# Nanobody interface swaps against SsgA

The target is sporulation and cell division protein SsgA from Acidothermus.

Target sequence: MNASVHIIEVTEFHLLLDGDSRVITARLHYDPADPYVITVHFDTGVTWVLGRDLLADGLHMEIGDGDVHLRPEGDQLFLTLRSPSGEALLAASRSAIAGFMADTERVVPRGTEHLRVDLDKELARLLP

Starting nanobody, numbered sequentially along the chain: DVQLQESGGGLVQAGGSLRLSCAASGSVSSFPYMGWWRQAPGKEREFVARIYKNGVTQLADSVKGRFTISIDSAENTLALQMNRLKPEDTAVYYCFALKYVFYWGQGTQVTVSS

Computed backbone of the complex, before any changes:
């Protein structure tokens, strides 16, 4: 059981501006101890915590929830983020995100996250 | 599009109890997990408790044995029972829920006087 194996992928996001773009580096992080979430650390200092299912489903279909919208198109994955101050449109490599997601699946298959949570509860019960 | 609304905060003396509730606009059974975090003035936010869809709970060490988190399916609410309250529990308490993204409530003030 590789319970402490964290999955990390560093990839580029392109912040799409009116007629221009800016490259932002992001570190995607999956911790099997919190198996339902992906943390995205942008090099701007901004952090987003997203449901793993959002990225998994958004690779294959247009999907939105609250302030976040994903749209796959060819080898790009477009991400729209809304905040009170406005909207940001970002693009990333769909294949890079897919590779990261596949790695998380190898450690904790989707649909089995509850088993991982149950296991941590069992291990905590054995400690004094 | 999920909306969360906390209630049940207030002023209580040390040693007392409060029960916080969080009403959700969507089904509470649809979230992978829900929980509570808190923030005292001038301090970093602090995880308090979460409850997973399968009923497993996790609590911060600082509240273990005093706080209990639960879901009331009939009322479609998340609850935090807070017993043996201490002045250091004074904070704004925020409900959160994970769907594809995290949703957060507006917060409810809990003040514990000595």
């Amino acid at each position: 059981m590789n319970a402490s194996v964290h999955i990390i992928e560093v990839t580029e996001f392109h912040l799409l501006l009116d007629g221009d773009s800016r490259v932002i580096t992001a570190r995607l992080h999956y911790d099997p101890a919190d198996p339902y979430v992906i943390t995205v650390h942008f090099d701007t200092g901004v952090t987003w915590v997203l449901g793993r299912d959002l990225l998994a489903d958004g690779l294959h279909m247009e999907i939105g929830d609250g302030d976040v919208h994903l749209r796959p198109e060819g080898d790009q994955l477009f991400l729209t983020l809304r905040s009170p101050s406005g909207e940001a449109l970002l693009a990333a490599s769909r294949s890079a995100i897919a590779g990261f997601m596949a790695d998380t699946e190898r450690v904790v298959p989707r649909g089995t996250e509850h088993l991982r949570v149950d296991l941590d509860k069992e291990l905590a019960r054995l400690l004094p | 599009d999920v909306q969360l609304q906390e209630s049940g905060g207030g002023l209580v003396q040390a040693g007392g109890s409060l029960r916080l509730s969080c009403a959700a606009s969507g089904s509470v059974s649809s979230f992978p997990y829900m929980g509570w975090w808190r923030q005292a003035p001038g301090k970093e936010r602090e995880f308090v408790a979460r409850i997973y869809k399968n009923g497993v709970t996790q609590l911060a060490d600082s509240v273990k044995g005093r706080f209990t988190i639960s879901i009331d399916s009939a009322e479609n609410t998340l609850a935090l029972q807070m017993n043996r309250l201490k002045p250091e529990d004074t904070a704004v308490y925020y409900c959160f829920a994970l769907k594809y993204v995290f949703y957060w409530g507006q917060g409810t003030q809990v003040t514990v006087s000595s």

All structures and outcomes here are computed predictions, untested by experiment.

## CDR1, CDR2 and binder Y103

Status of Y33E, Y52W and Y103G: predicted affinity falls far below that of the starting design, the initial incumbent. Binder Y33 originally hydrogen-bonds to target D34, binder Y52 lies against target Y36 and V117, and binder Y103 hydrogen-bonds to target D65 and G66. The variant has no reliable placement, though a glutamate beside target D34 plausibly introduces repulsion.

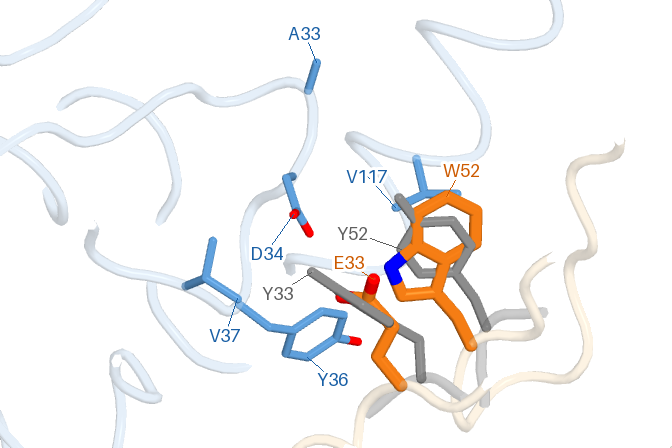
Y52W and Y33E, with old side chains gray, new ones orange, and target D34, Y36, V37 and V117 blue. In every panel, a dashed line is a polar contact in that particular model; the text counts only contacts that most of the models share.

Y52K, N54H and Y103I, when placed in the incumbent, shift predicted binding very unfavorably. They remove aromatic rings at binder positions 52 and 103 and replace the asparagine that hydrogen-bonds to target D118. The new contacts are too uncertain to single out a cause.

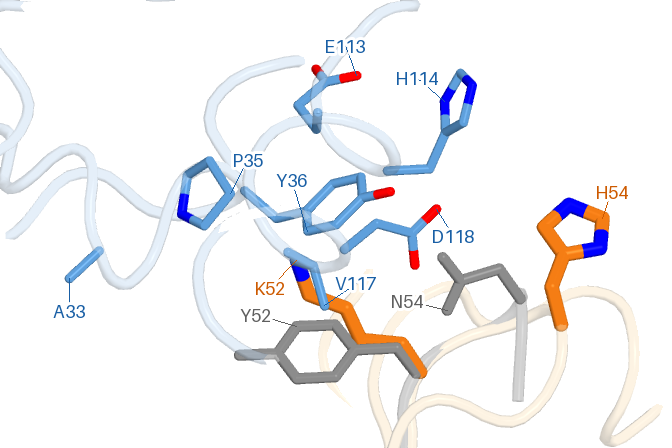
Y52K and N54H overlaid on the earlier pose, near target Y36, H114, V117 and D118.

## CDR3 and the target strands

With L98V and Y100K in place, the modelled design engages the target far worse than the incumbent does. Binder L98 rests on target Y36 and V37, while binder Y100 lies against target L54 and I63 and pairs its backbone with target G51. Valine may fall short, and lysine may suit the nonpolar surface poorly.

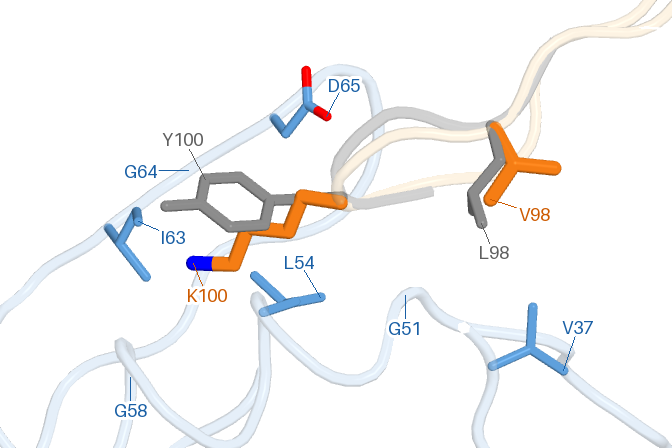
Y100K and L98V overlaid on the earlier pose, near target V37, G51, L54 and I63.

Note on P32D, Y33P and V101S: predicted binding goes down sharply. In the incumbent, binder P32 touches target Y36 and binder V101 touches target V68. Polar replacements may weaken this packing, and proline cannot supply the side-chain hydrogen bond from binder Y33 to target D34.

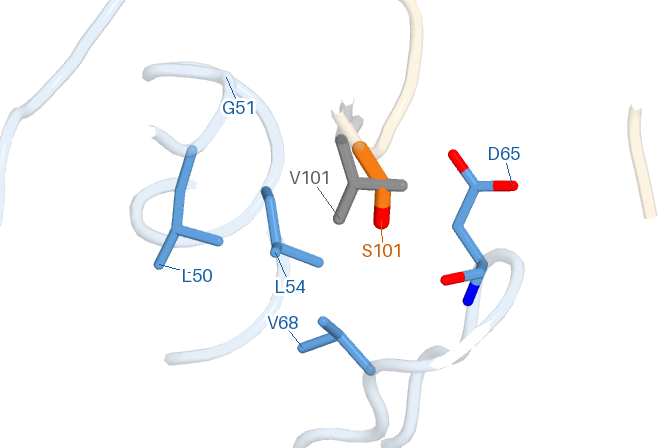
V101S overlaid on the earlier pose, near target L50, D65 and V68.

The P32L and Y100T variant is expected to bind far worse than the incumbent. No dependable pose emerges, but threonine is probably too small to cover target L54 and I63 as tyrosine does. Losing proline could also loosen CDR1 beside target Y36.

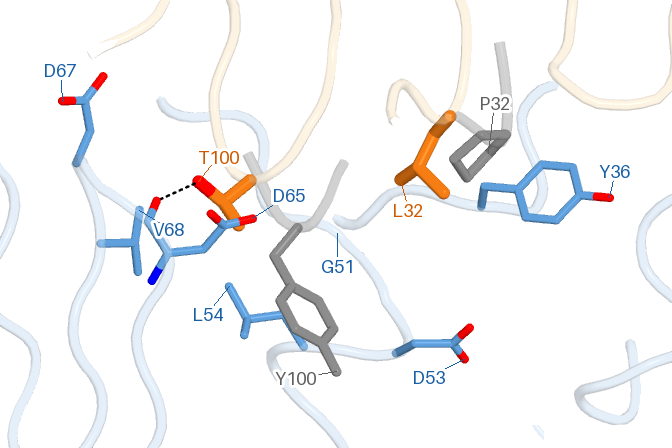
Y100T and P32L with target Y36, G51, L54 and D65.

## Around target Y36, V37 and V117

Status of Y52F, L98I and Y103E: computed affinity is greatly diminished versus the incumbent. Phenylalanine preserves the ring facing target Y36 and V117. Isoleucine, however, moves the side-chain branch near target V37, and glutamate may repel target D65, which the tyrosine it replaces engages by a hydrogen bond.

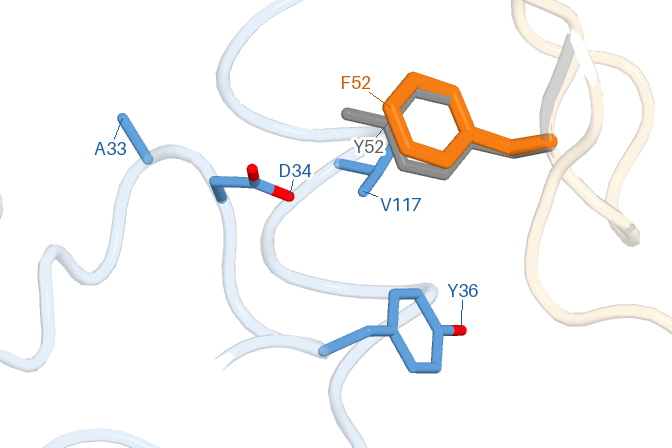
Y52F overlaid on the earlier pose, near target D34, Y36 and V117.

N54E, L98Y and Y100L, when placed in the incumbent, cause a large unfavorable shift in predicted binding. An acid replaces the hydrogen-bond partner of target D118, a bulkier group replaces the leucine on target Y36 and V37, and the ring over target L54 disappears. Any of these could contribute.

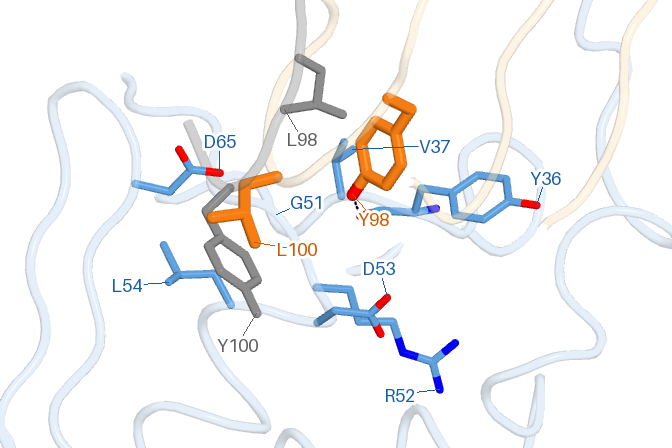
Y100L and L98Y with target Y36, V37, G51 and L54.

With Y52V, Y100I and F102V in place, predicted engagement is far poorer than the incumbent's. The original rings cover target Y36 and V117, L54 and I63, and V37 and V49, respectively. Shrinking them all to branched aliphatic groups probably sacrifices too much packing at once.

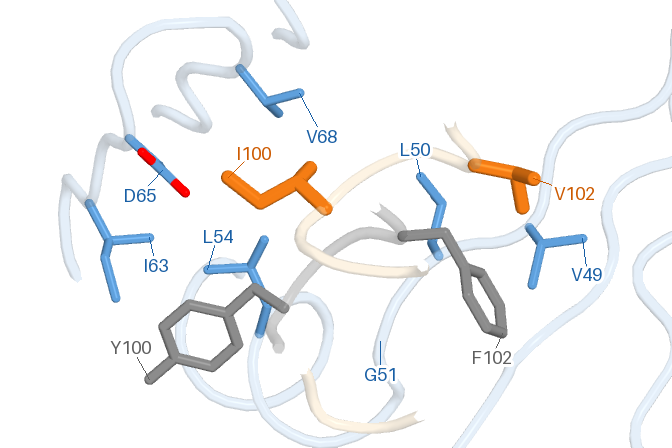
Y100I and F102V with target V49, L54, I63 and V68.

## CDR2 and the target helix around D118

Note on V56F, K99N and Y103K: modelled binding drops steeply from the incumbent's. Binder V56 sits against target V117 and K121, where phenylalanine may be too bulky. Binder K99 and Y103 both contact target D65, and offering that acid a lysine from position 103 does not yield a credible complex in this combination.

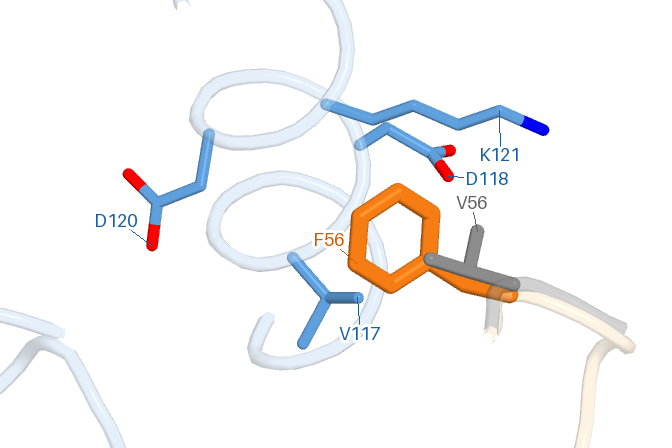
V56F overlaid on the earlier pose, near target V117, D118 and K121.

The Y52F and V56T variant is predicted to bind better than the incumbent. Binder F52 keeps the packing against target Y36 and V117, suggesting that the tyrosine hydroxyl is dispensable. Binder T56, similar in shape to valine, still touches target V117 and adds a hydrogen bond to target D118.

That bond is a plausible source of the gain, although neither swap is tested alone. Elsewhere, binder Y33 loses contact with target V37, and binder D1 approaches the like-charged target D65. Both swaps carry forward into the new incumbent.

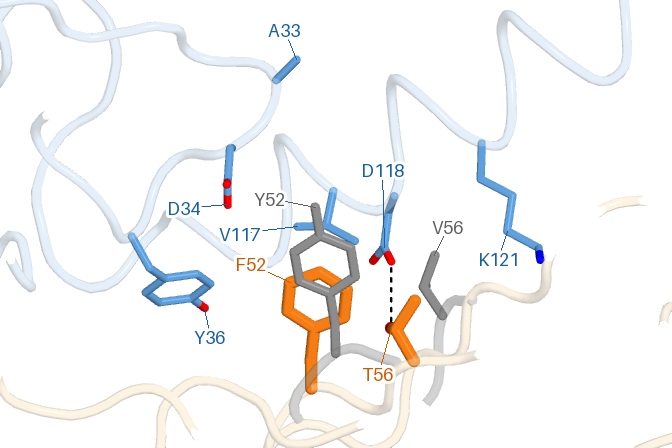
Y52F and V56T with target Y36, V117, D118 and K121.

Status of Y33R, T57D and Y103R: predicted affinity is much lower than the new incumbent's. The replaced tyrosines hydrogen-bond to target D34 and D65, and binder T57 makes a backbone hydrogen bond with target K121. Each swap offers an opposite charge to its partner, yet no reliable pose results, suggesting that charge matching alone is insufficient.

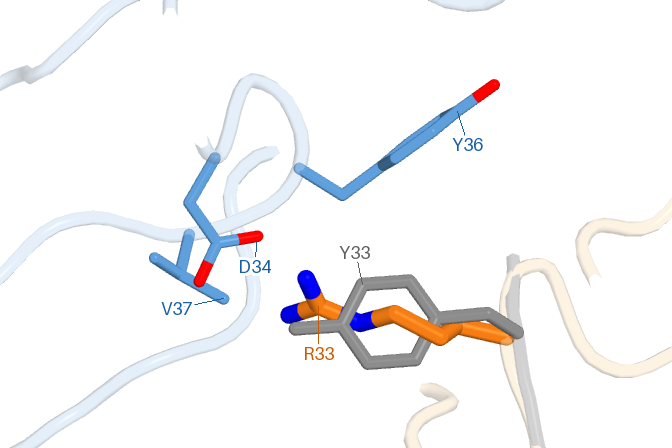
Y33R overlaid on the earlier pose, near target D34, Y36 and V37.

## The nonpolar side chains of CDR3

N54G, Y100F and V101I, when placed in the incumbent, leave predicted binding about where it was. Binder F100 keeps the backbone bond to target G51 and the packing on target L54, I63 and V68. Binder I101 touches target W48 and V68, as valine does. Glycine gives up the contact that binder N54 makes with target H114 in this incumbent, while binder T57 gains a hydrogen bond to target K121. The swaps are not adopted.

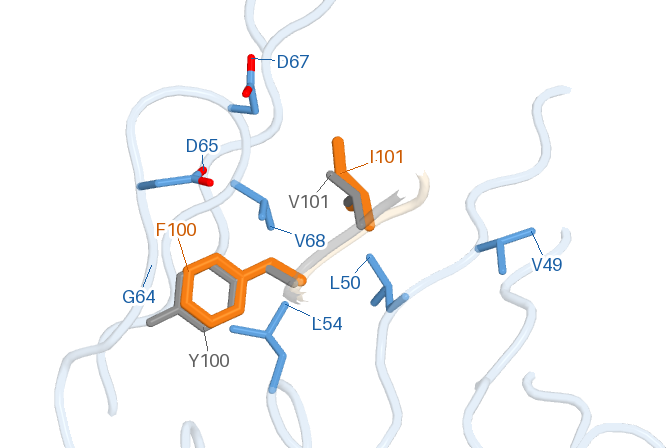
Y100F and V101I with target V49, L54, D65 and V68.

With Y33F, L98F and F102L in place, the design is expected to engage the target far worse than the incumbent. Binder position 33 loses the hydroxyl available to bond with target D34. Exchanging leucine and phenylalanine within CDR3 preserves hydrophobicity but may spoil the fit around target Y36, V37 and V49.

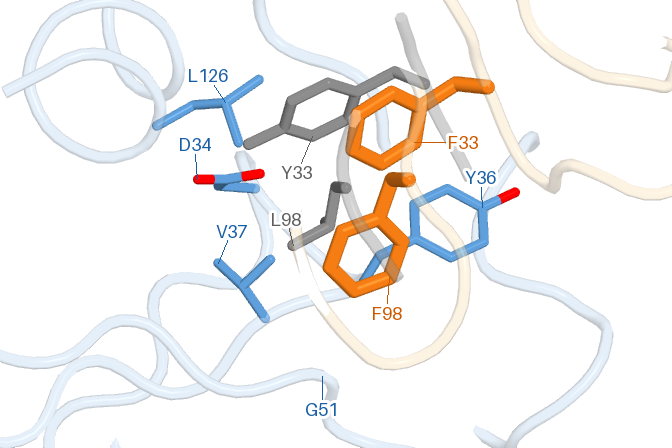
L98F and Y33F with target D34, Y36 and V37.

Note on F52R, L98V and F102L: computed binding falls far below the incumbent's. Arginine brings charge to where binder F52 meets target Y36 and V117, and the other swaps shrink the side chains on target V37. Weaker packing is a reasonable inference, though the variant cannot be placed with confidence.

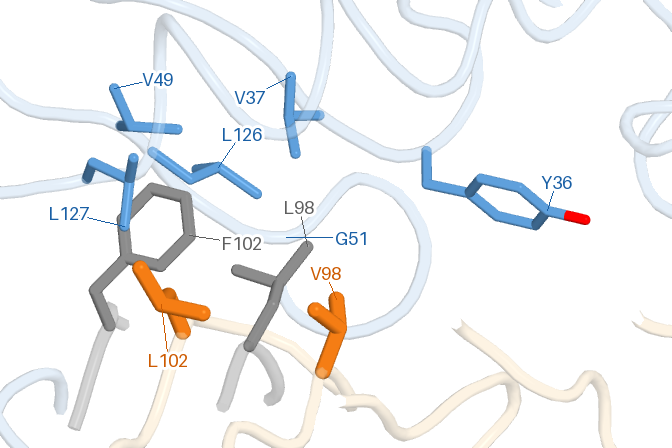
F102L and L98V with target Y36, V37 and V49.

The F52L, Y100F and F102L variant binds far worse than the incumbent in the prediction. Because Y100F is tolerated in an earlier design, suspicion falls on the leucines, which replace rings lying on target Y36 and V117 and on target V37 and V49. Their effects cannot be separated.

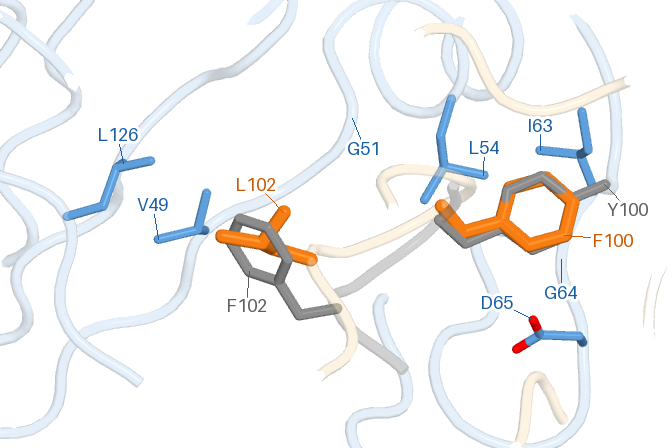
Y100F and F102L with target V49, G51, L54 and I63.

Status of F96M, Y100F and V101I: predicted affinity improves over the incumbent. Binder F100 and I101 keep their predecessors' contacts, including target W48, L54, I63 and V68, a surface suited to nonpolar side chains. Binder Y103 gains a contact with target D67.

Neither phenylalanine nor methionine at binder position 96 touches the target consistently. The same Y100F and V101I pair gives no net gain alongside N54G, so F96M may help indirectly, or keeping binder N54 may matter. The contacts do not settle this. The design becomes the incumbent, with all three swaps retained.

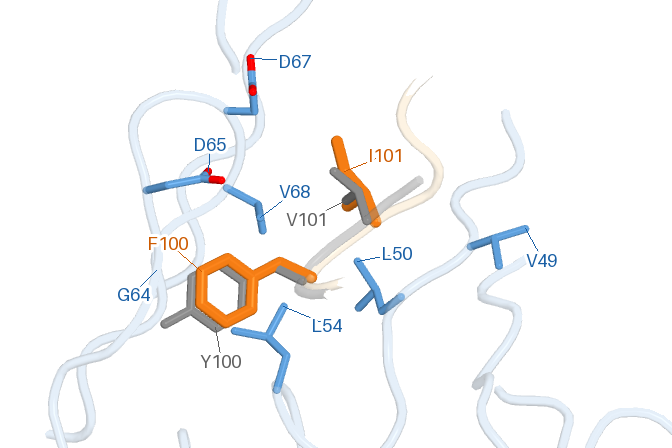
Y100F and V101I with target L50, L54, G64 and V68.

## Binder position 54 and the surrounding loops

P32V, R50N and N54R, when placed in the incumbent, shift modelled binding strongly for the worse. Asparagine cannot reproduce the salt bridge from binder R50 to target D34, a likely cost. The swaps also replace the proline against target Y36 and the asparagine that, in this incumbent, hydrogen-bonds to target D118.

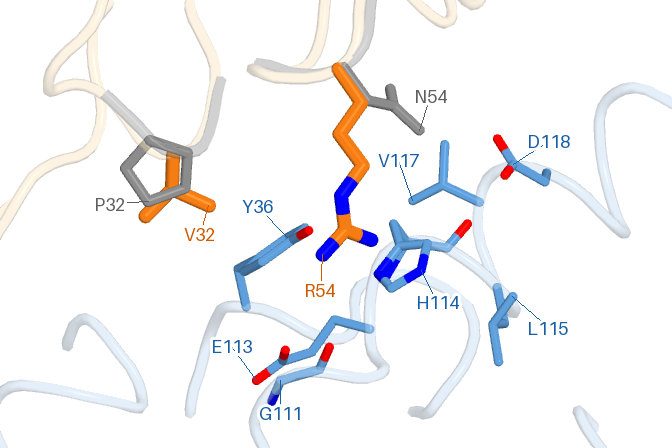
N54R and P32V overlaid on the earlier pose, near target Y36, H114 and D118.

With N54Y, L59D and F102Q in place, the design is predicted to engage the target better than the incumbent. Binder Y54 trades the hydrogen bond to target D118 for packing against target H114, a plausible partner for an aromatic ring. Binder Q102 keeps contact with target V49 but loses target V37.

Binder position 59 makes no persistent target contact before or after, while nearby binder T57 gains backbone and side-chain hydrogen bonds to target K121. The CDR2 contacts may explain the gain, but no swap is isolated. All three carry forward.

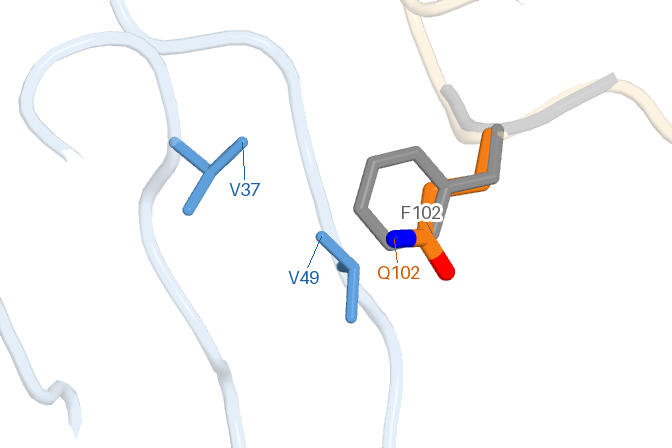
F102Q with target V37 and V49.

## The interface as a whole

The best design overall carries Y52F, N54Y, V56T, L59D, F96M, Y100F, V101I and F102Q. It is predicted to bind far better than the starting nanobody, and its interface is modelled with confidence.

Final sequence: DVQLQESGGGLVQAGGSLRLSCAASGSVSSFPYMGWWRQAPGKEREFVARIFKYGTTQDADSVKGRFTISIDSAENTLALQMNRLKPEDTAVYYCMALKFIQYWGQGTQVTVSS

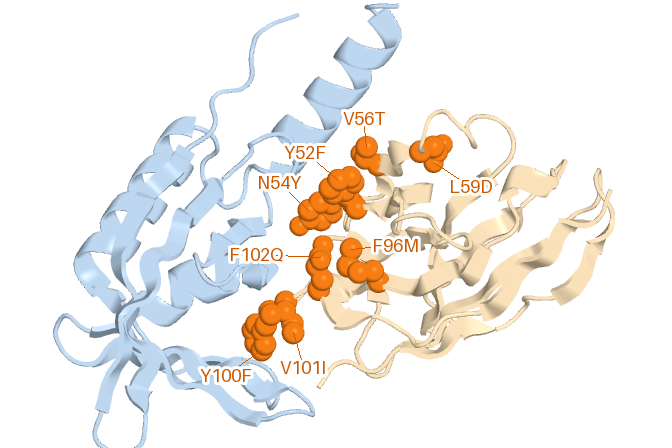
The final complex, with the target pale blue, the binder pale orange and side chains that differ from the start as orange spheres.

Around target D34, Y36 and V37, the predictions favor keeping binder P32, Y33, R50 and L98, which combine close packing with a hydrogen bond and a salt bridge to the acid. Along the target helix, they favor binder F52 spanning target Y36 and V117, a small hydroxyl-bearing T56 facing target D118, and T57 bonded to target K121. Binder position 54 is more permissive, with tyrosine against target H114 in the best design.

In CDR3, the predictions favor a tyrosine or phenylalanine ring at binder position 100, with its backbone paired to target G51. They also favor valine or isoleucine at position 101 against target W48 and V68, and tyrosine at position 103 bonded to target D65. Binder position 102 accepts phenylalanine or glutamine beside target V49, whereas leucine and valine appear there only in much weaker predicted binders.

The predictions disfavor designs that replace the rings at binder positions 33, 52, 100 or 103 with charged or aliphatic groups, reshape binder L98, or give up the salt bridge from binder R50. Because every design combines swaps, these preferences are inferences from combinations rather than isolated effects.